# Designing a minibinder against a Planctomycetota phosphoesterase

The target is a phosphoesterase from Planctomycetota, possibly one domain of a larger protein.

Target sequence: MAIVGLLSDSHGRADVTRRAVGVLIERGAEVLIHLGDVCGEQVVEAMVVGLDDAGRTKPTVHMVYGNCDFRTEGLTRYAEHLGVQVDDPAGRIELDGKTIVFTHGHIERLMRSALAEGVDYLCHGHTHVVRDERIDKTRVINPGALFRAARYTVGVLDTQADRLEIVQVPPQ

Starting binder sequence: QSYEDDYRYYSEFLRRYGDRLSPEDRQFIQRLLQAYRQRMGQRDSPEADRRDDEFFRRFGRRLADFNNKYGDELDELYRQ

Structure prediction before any mutation:
């Protein structure tokens, strides 16, 4: 059984991102996936700093780049130094016999390719709007955003149970 | 999210919250808006891609700091 924590579109808001990660860790996330528009090292730091001191199994952390991310060797190297895997322009993992493809959502070709393949989950951001819909064999998920959204939200995905919960990140 | 959307959002932020900005932050947002305006309407091309990379390399960290510093005001603006 694996709980996947989904978050997206921080746009530099390390404060909100840190709270979001706290929610996901409390919900038992074993994998964290940031779905793009990270927009700075401080957000990368927010995804890992709260994970080291709890005496718990450290989750694996993935991120993709969005349209507002600057993709420099420096940012990628920094993220990898902190143990964050950068999957550009898309990532793929297998959990509980399920295929999860994740990308930011601004590259339409990648979205269409995942749907045509029939992956179990296609996770994305970009629109800042929560999404949970099934297109043919694929469950398409957007956890919402951590900036420029009516509510800041994250997604808690149980791949074995095929259950998604959208959880609001607490206000300051 | 497009340069046009970003331009409109931060223009309105400056108009409504400009009095709360430090002189340095006001100067930053004015330069940012100028850069957004210069990029509005440009065609996709390898040259545009290189300019986008340069834009975010130049402004990205400072913009992230700005968004973090004025998060409450930015949130308030969006929700109206």
């Amino acid at each position: 059984m694996a709980i996947v924590g989904l978050l997206s579109d921080s746009h530099g808001r390390a404060d909100v991102t840190r709270r979001a990660v706290g929610v996901l860790i409390e919900r038992g996330a074993e994998v964290l996936i940031h779905l793009g528009d990270v927009c700075g090292e401080q957000v990368v730091e927010a995804m890992v700093v709260g994970l080291d001191d709890a005496g718990r199994t450290k989750p694996t952390v993935h991120m993709v780049y969005g349209n507002c991310d600057f993709r420099t060797e420096g940012l990628t190297r920094y993220a990898e130094h902190l143990g964050v895997q950068v999957d550009d322009p898309a990532g793929r993992i297998e959990l509980d016999g399920k295929t999860i493809v994740f990308t930011h959502g601004h590259i339409e070709r990648l979205m269409r390719s995942a749907l045509a393949e029939g992956v179990d989950y296609l996770c994305h951001g970009h629109t800042h709007v929560v999404r949970d819909e099934r297109i043919d064999k694929t469950r398409v998920i957007n956890p919402g955003a951590l900036f420029r959204a009516a509510r800041y939200t994250v997604g808690v995905l149980d791949t074995q149970a095929d259950r998604l919960e959208i959880v609001q990140v607490p206000p300051q | 999210q497009s340069y046009e959307d970003d331009y409109r959002y931060y223009s309105e932020f400056l108009r409504r919250y400009g009095d709360r900005l430090s002189p340095e932050d006001r100067q930053f947002i004015q330069r940012l808006l100028q850069a957004y305006r210069q990029r509005m309407g440009q065609r996709d091309s390898p040259e545009a891609d290189r300019r986008d990379d340069e834009f975010f390399r130049r402004f990205g960290r400072r913009l992230a700091d700005f968004n973090n510093k004025y998060g409450d005001e930015l949130d308030e603006l969006y929700r109206q």

All structures and binding outcomes here are computed predictions, with no measurements behind them.

Trial 1. Tyr9 to Phe alters a residue in the binder's first helix that rests against the target's Arg148. Where this swap is made, predicted affinity falls. Phe9 still lies against Arg148, so no lost contact explains the drop, though the hydroxyl may suit the polar surroundings of an arginine better than a bare ring does. The starting design remains the current lead.

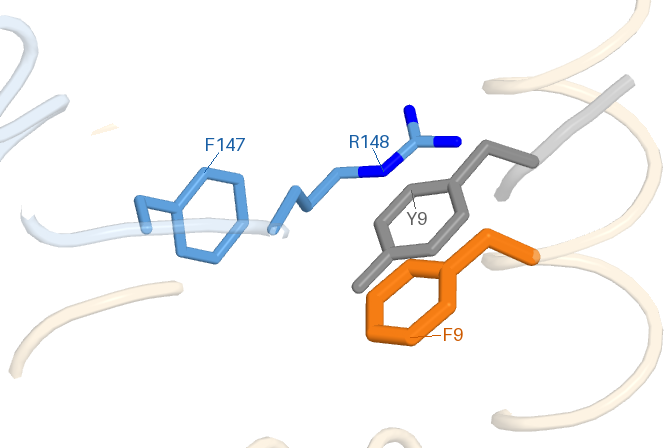
Tyr9 to Phe beside the target's Phe147 and Arg148, with the old side chain gray, the new one orange and target residues blue. The close-ups each come from a single predicted structure, whose polar contacts are dashed; the text counts only contacts that most of the models share.

Trial 2. Ala64 to Gly removes a methyl group in the binder's third helix that sits against the target's Cys39. The computed affinity trails that of the current lead. Gly64 only grazes the target's Gly12 and Gln42, while the binder's Asn67 gains packing and a backbone hydrogen bond with the target's Arg13. In this setting, those gains may not repay the lost Cys39 contact and glycine's weaker preference for a helix. Ala64 stays.

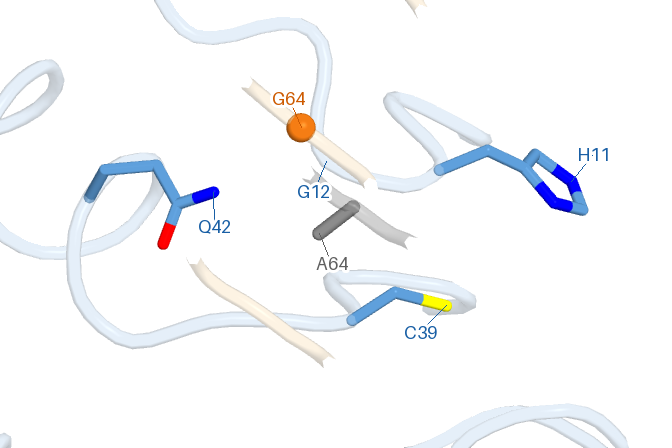
Ala64 to Gly, with the target's His11, Gly12, Cys39 and Gln42.

Trial 3. Ser2 to Asn is paired with Asp65 to Gln. Ser2, in the binder's opening loop, has no lasting contact with the target, while Asp65, in the third helix, hydrogen-bonds to the target's Gln42. Adding these swaps should make binding much tighter. Neither new residue holds a steady contact, so the contacts do not account for the gain. Removing a negative charge near the target's Glu41 might help, but the two swaps cannot be judged separately. Both enter the current lead.

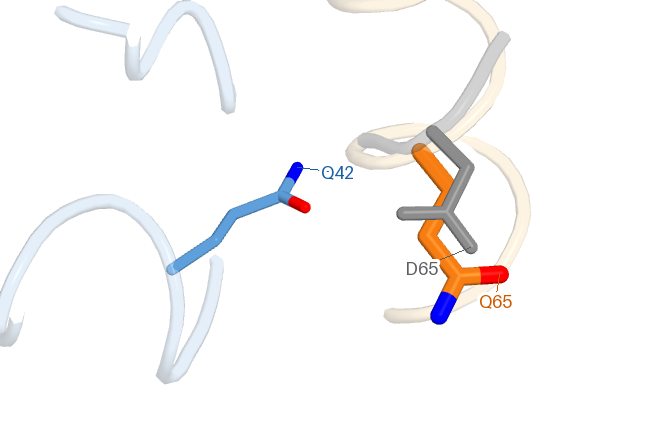
Asp65 to Gln, with the target's Gln42.

Trial 4. Gln1 to Tyr comes with Tyr10 to Leu. In the current lead, Gln1 at the binder's tip brushes the target's Asn67 and Cys68, and Tyr10 in the first helix brushes its Phe147 and Arg148. The predicted effect on binding is strongly unfavorable. The binder can no longer be placed reliably on the target, leaving no new contacts to interpret and no way to tell which swap is responsible. Both are discarded.

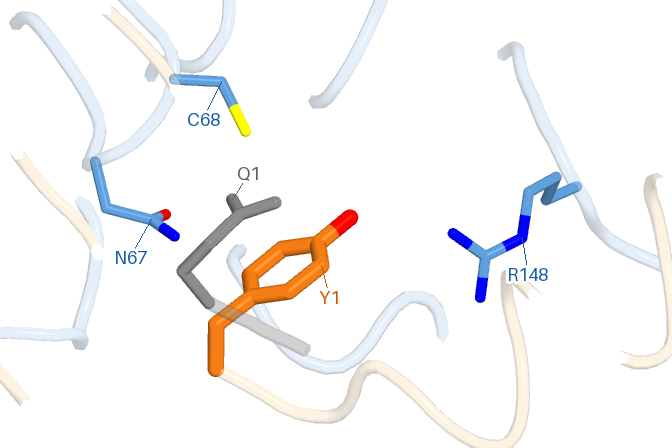
Gln1 to Tyr, with the target's Asn67, Cys68 and Arg148.

Trial 5. Asp53 to Arg reverses a charge in the binder's third helix, at a position with no regular target contact. With this swap, modelled affinity climbs. Arg53 also forms no persistent contact, so any explanation is indirect: it may relieve repulsion among the acidic residues around it in the binder, or improve the overall charge match with the target. Arg53 joins the current lead.

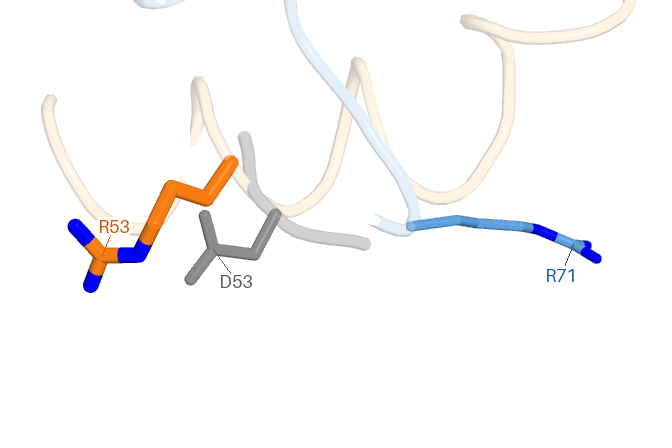
Asp53 to Arg, with the target's Arg71.

Trial 6. Arg61 to Asp is combined with Gln80 to Arg. Arg61, in the third helix, lies against the target's Phe70 and Arg71, bringing two positive charges close together; the terminal Gln80 has no settled contact. The pair's predicted affinity falls far short of the current lead's.

Asp61 forms a salt bridge with Arg71 but gives up the packing on Phe70, which the binder's Phe56 now touches. Arg80 finds no steady partner. Elsewhere, the binder's Asn68 loses a hydrogen bond to the target's Gln42, and the binder's Asp72 no longer sits near the target's Asp15. Arginine's long side chain may be worth more than the improved charge pairing, although Arg80 could also contribute to the loss. Neither swap is kept.

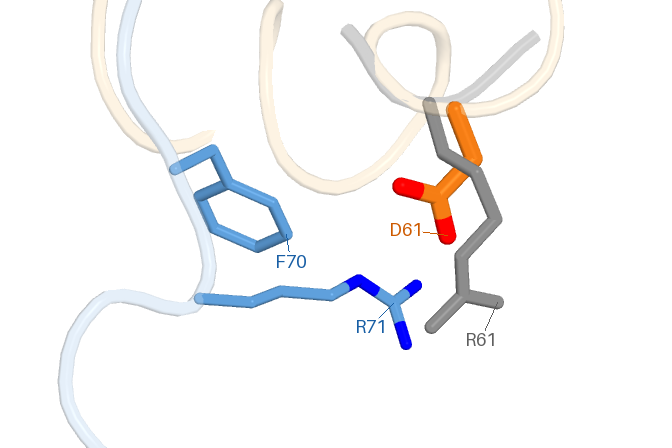
Arg61 to Asp, with the target's Phe70 and Arg71.

Trial 7. Asp5 to Leu replaces a first-helix residue that only skims the target's Arg148. This swap is expected to make binding much weaker. Leu5 skims the same arginine, and the binder's Asn68 again loses its hydrogen bond to Gln42. Aspartate may attract Arg148 at a distance or stabilize the start of the helix, and leucine would do neither as well. Asp5 is retained.

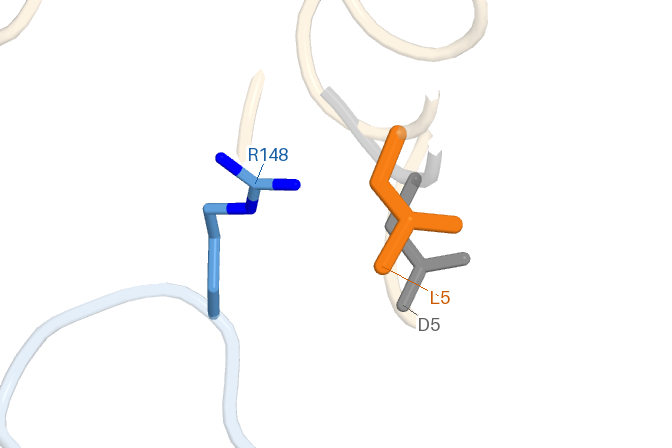
Asp5 to Leu, with the target's Arg148.

Trial 8. Asp72 to Pro removes a third-helix charge that lies near the target's similarly charged Asp15. The computed effect on binding is roughly neutral. Pro72 makes only glancing contact with the target's Arg13. Relief from repulsion may be offset by the strain proline puts on a helix. The current lead keeps Asp72.

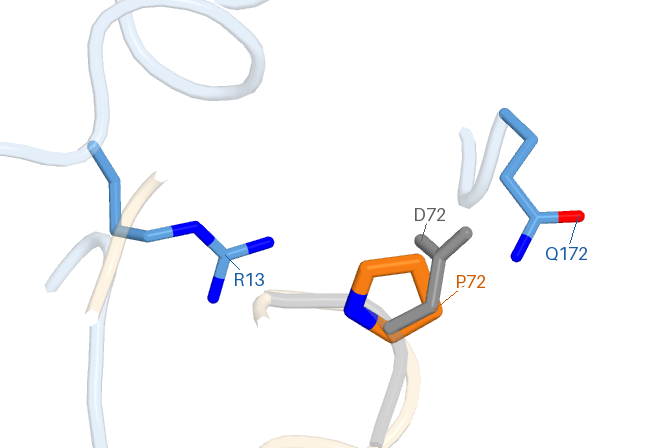
Asp72 to Pro, with the target's Arg13 and Gln172.

Trial 9. The third helix receives Arg61 to Gln, Ala64 to Val, Gly71 to Asp and Arg79 to Lys. In the current lead, Arg61 rests on the target's Phe70 and Arg71, Ala64 on its Cys39 and Phe70, and Gly71 grazes its Arg13; Arg79 has no stable contact. Where these swaps are made, predicted affinity drops sharply. No dependable binding arrangement emerges. Larger side chains at 64 or 71 could hold the helix away from the target, but no single cause can be isolated. All are set aside.

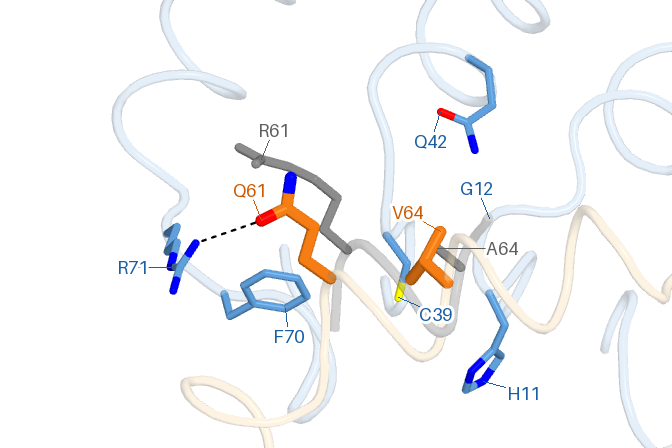
Ala64 to Val and Arg61 to Gln, with the target's His11, Gly12, Cys39, Gln42, Phe70 and Arg71.

Trial 10. Tyr10 to Phe takes the hydroxyl from a binder ring that lightly touches the target's Phe147 and Arg148. The modelled affinity about equals that of the current lead. Phe10 keeps a faint contact with Arg148, suggesting that this hydroxyl contributes little, unlike the one at position 9. Tyr10 stays.

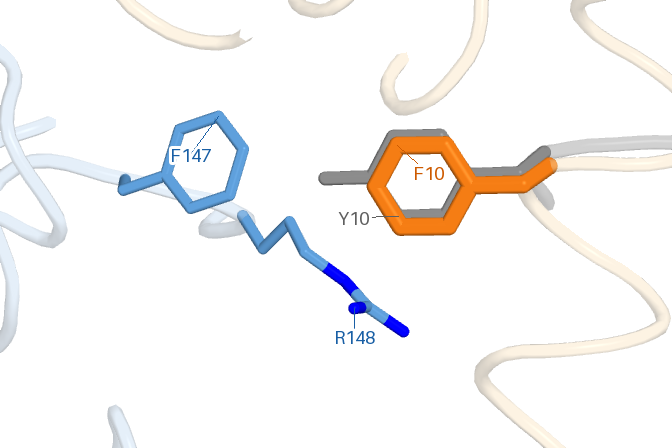
Tyr10 to Phe, with the target's Phe147 and Arg148.

Trial 11. Ala64 to Ser accompanies Asp75 to Glu. Ala64 contacts the target's Cys39 and Phe70, while Asp75, farther along the third helix, forms a salt bridge with the target's Arg13 and both packs against and hydrogen-bonds to its Tyr152. Adding these swaps should weaken binding greatly. The binder's position becomes uncertain. Glutamate's extra carbon may carry the charge past a site that fits aspartate, or serine's hydroxyl may suit the nonpolar contact poorly. Both swaps are dropped.

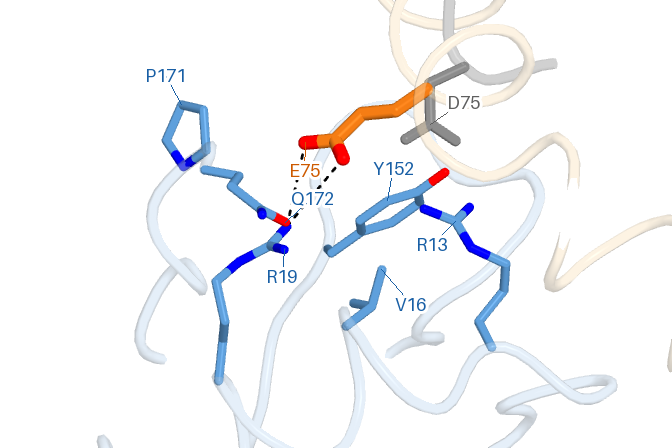
Asp75 to Glu, with target residues including Arg13, Val16, Arg19 and Tyr152.

Trial 12. The swaps are Tyr9 to Glu, Gly60 to Tyr, Arg61 to Ala and Tyr78 to Met. Tyr9 leans on the target's Arg148, and Tyr78, late in the third helix, on its Arg148 and Ala149. Gly60 just reaches the target's Phe70, and Arg61 lies against Phe70 and Arg71. The predicted effect on binding is severely unfavorable, and no reliable complex results. Removing several packing side chains while adding a ring at a glycine offers many possible causes. The current lead is unchanged.

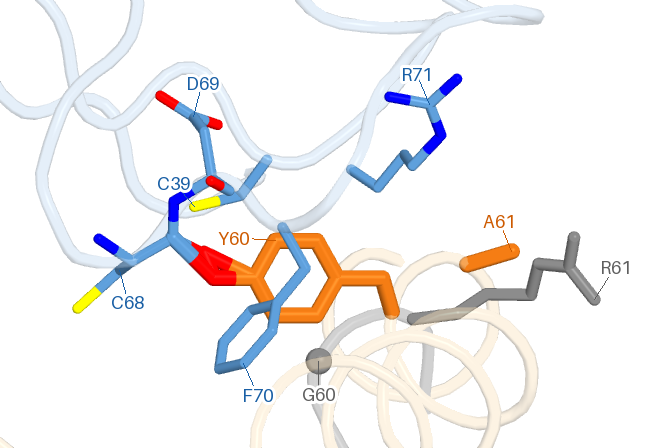
Gly60 to Tyr and Arg61 to Ala, with the target's Cys39, Cys68, Asp69, Phe70 and Arg71.

Trial 13. Tyr10 to Val is made with Gly60 to Phe. Both original residues touch the target only lightly, Tyr10 at Phe147 and Arg148 and Gly60 at Phe70. With this pair, computed affinity falls steeply. The binder again has no trustworthy placement. As in trial 12, a ring at 60 may crowd the target loop bearing Phe70, though Val10 could share the blame. Neither swap is carried forward.

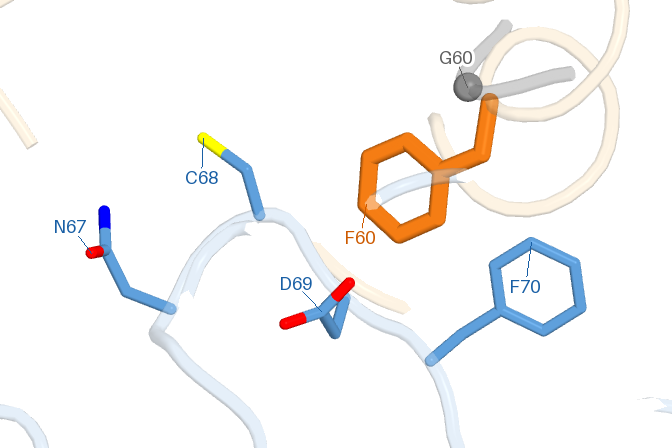
Gly60 to Phe, with the target's Asn67, Cys68, Asp69 and Phe70.

Trial 14. Arg43 to Ala, Phe56 to Tyr, Ala64 to Gly and Arg79 to Asn are made together. The binder's Phe56, in the third helix, sits against the target's Asn67 and Cys68, and Ala64 against its Cys39 and Phe70. Neither Arg43, in a loop, nor Arg79 holds a steady contact. The predicted affinity exceeds that of the current lead.

Tyr56 keeps the Cys68 contact, Gly64 makes a backbone hydrogen bond with the target's Gln42, Asn79 grazes its Ala150, and Ala43 has no lasting partner. The binder's Asn68 loses its bond to Gln42 but gains packing on the target's Ala14, and Arg61 is no longer close to the target's Arg71. The helix may have settled slightly differently. Gly64 alone was unfavorable in trial 2, so its value may depend on context, or the other swaps may outweigh its cost. All of them enter the current lead.

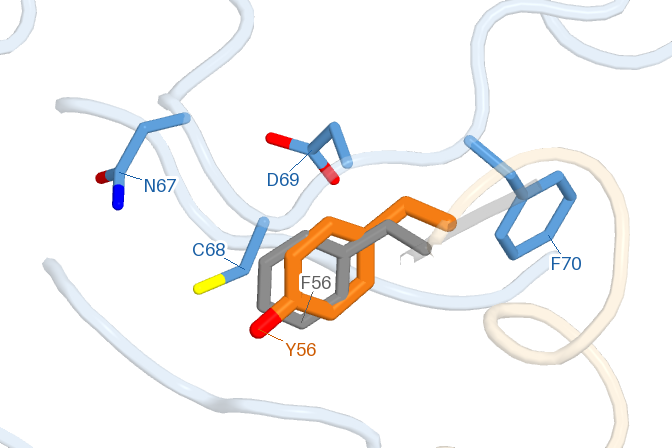
Phe56 to Tyr, with the target's Asn67, Cys68, Asp69 and Phe70.

Trial 15. Tyr10 to Val is paired with Tyr78 to Trp. Tyr10 brushes the target's Phe147 and Arg148, and Tyr78 lies against its Arg148 and Ala149. Adding these swaps is expected to make binding weaker. Val10 has no steady contact, and the larger Trp78 reaches only the same partners as tyrosine. The cost may come from losing the ring at 10, which would fit trials 4, 10 and 13, or from a poorer fit at 78. Both are discarded.

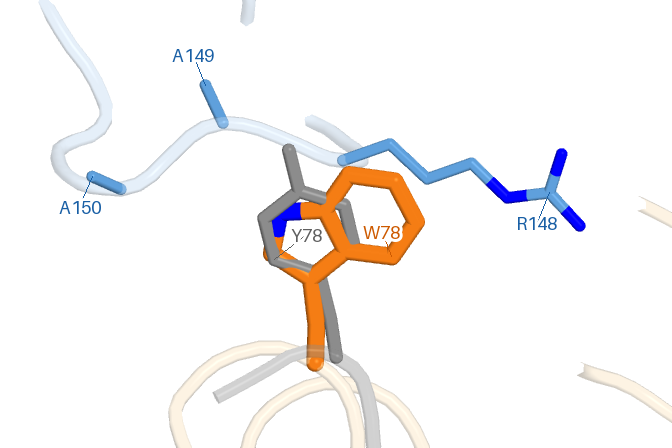
Tyr78 to Trp, with the target's Arg148, Ala149 and Ala150.

The best design overall comes from trial 14 and also carries the swaps of trials 3 and 5. It is predicted to bind far better than the starting design, with a confidently modelled interface.

Final binder sequence: QNYEDDYRYYSEFLRRYGDRLSPEDRQFIQRLLQAYRQRMGQADSPEADRRDREFYRRFGRRLGQFNNKYGDELDELYNQ

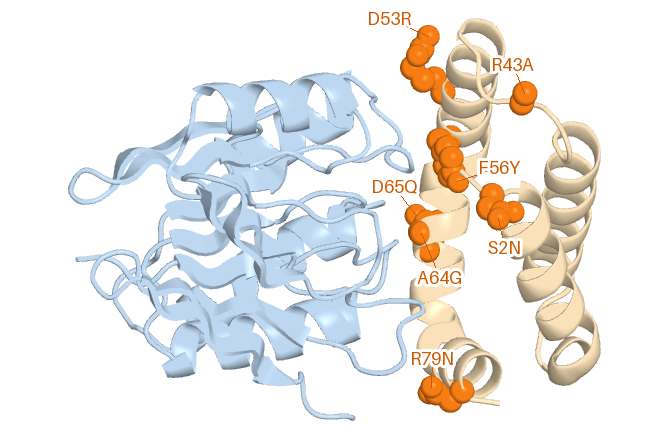
The final complex, with the target pale blue, the binder pale orange and side chains that differ from the start shown as orange spheres.

The predictions favor a binder that meets the target's Arg148 with an acid and aromatic rings: Asp6 supplies a salt bridge, while Tyr9 and Tyr78 pack against it. Nearby, they favor keeping Asp5 and a ring at 10. The binder's Asn67 and Leu74 cover the target's Phe147, and Asp75 engages its Arg13 and Tyr152. Small polar side chains reach the target's backbone, with the binder's Asn67 bonding to His11 and Asn68 to Ala14 and Asp15. Positions 6, 67, 68 and 74 were never varied, so their importance rests on modelled contacts alone.

Earlier in the third helix, the predictions favor an aromatic residue at 56 against the target's Cys68, and the long, positive Arg61, which finally packs on the target's Phe70 and forms a salt bridge with its Glu41. They also favor very small residues at 60 and 64, and Arg over Asp at 53 despite its lack of direct contact. They argue against Phe at 9 and Leu at 5 and, less certainly because these came with other swaps, against rings at 60, shorter side chains at 61 and Glu at 75.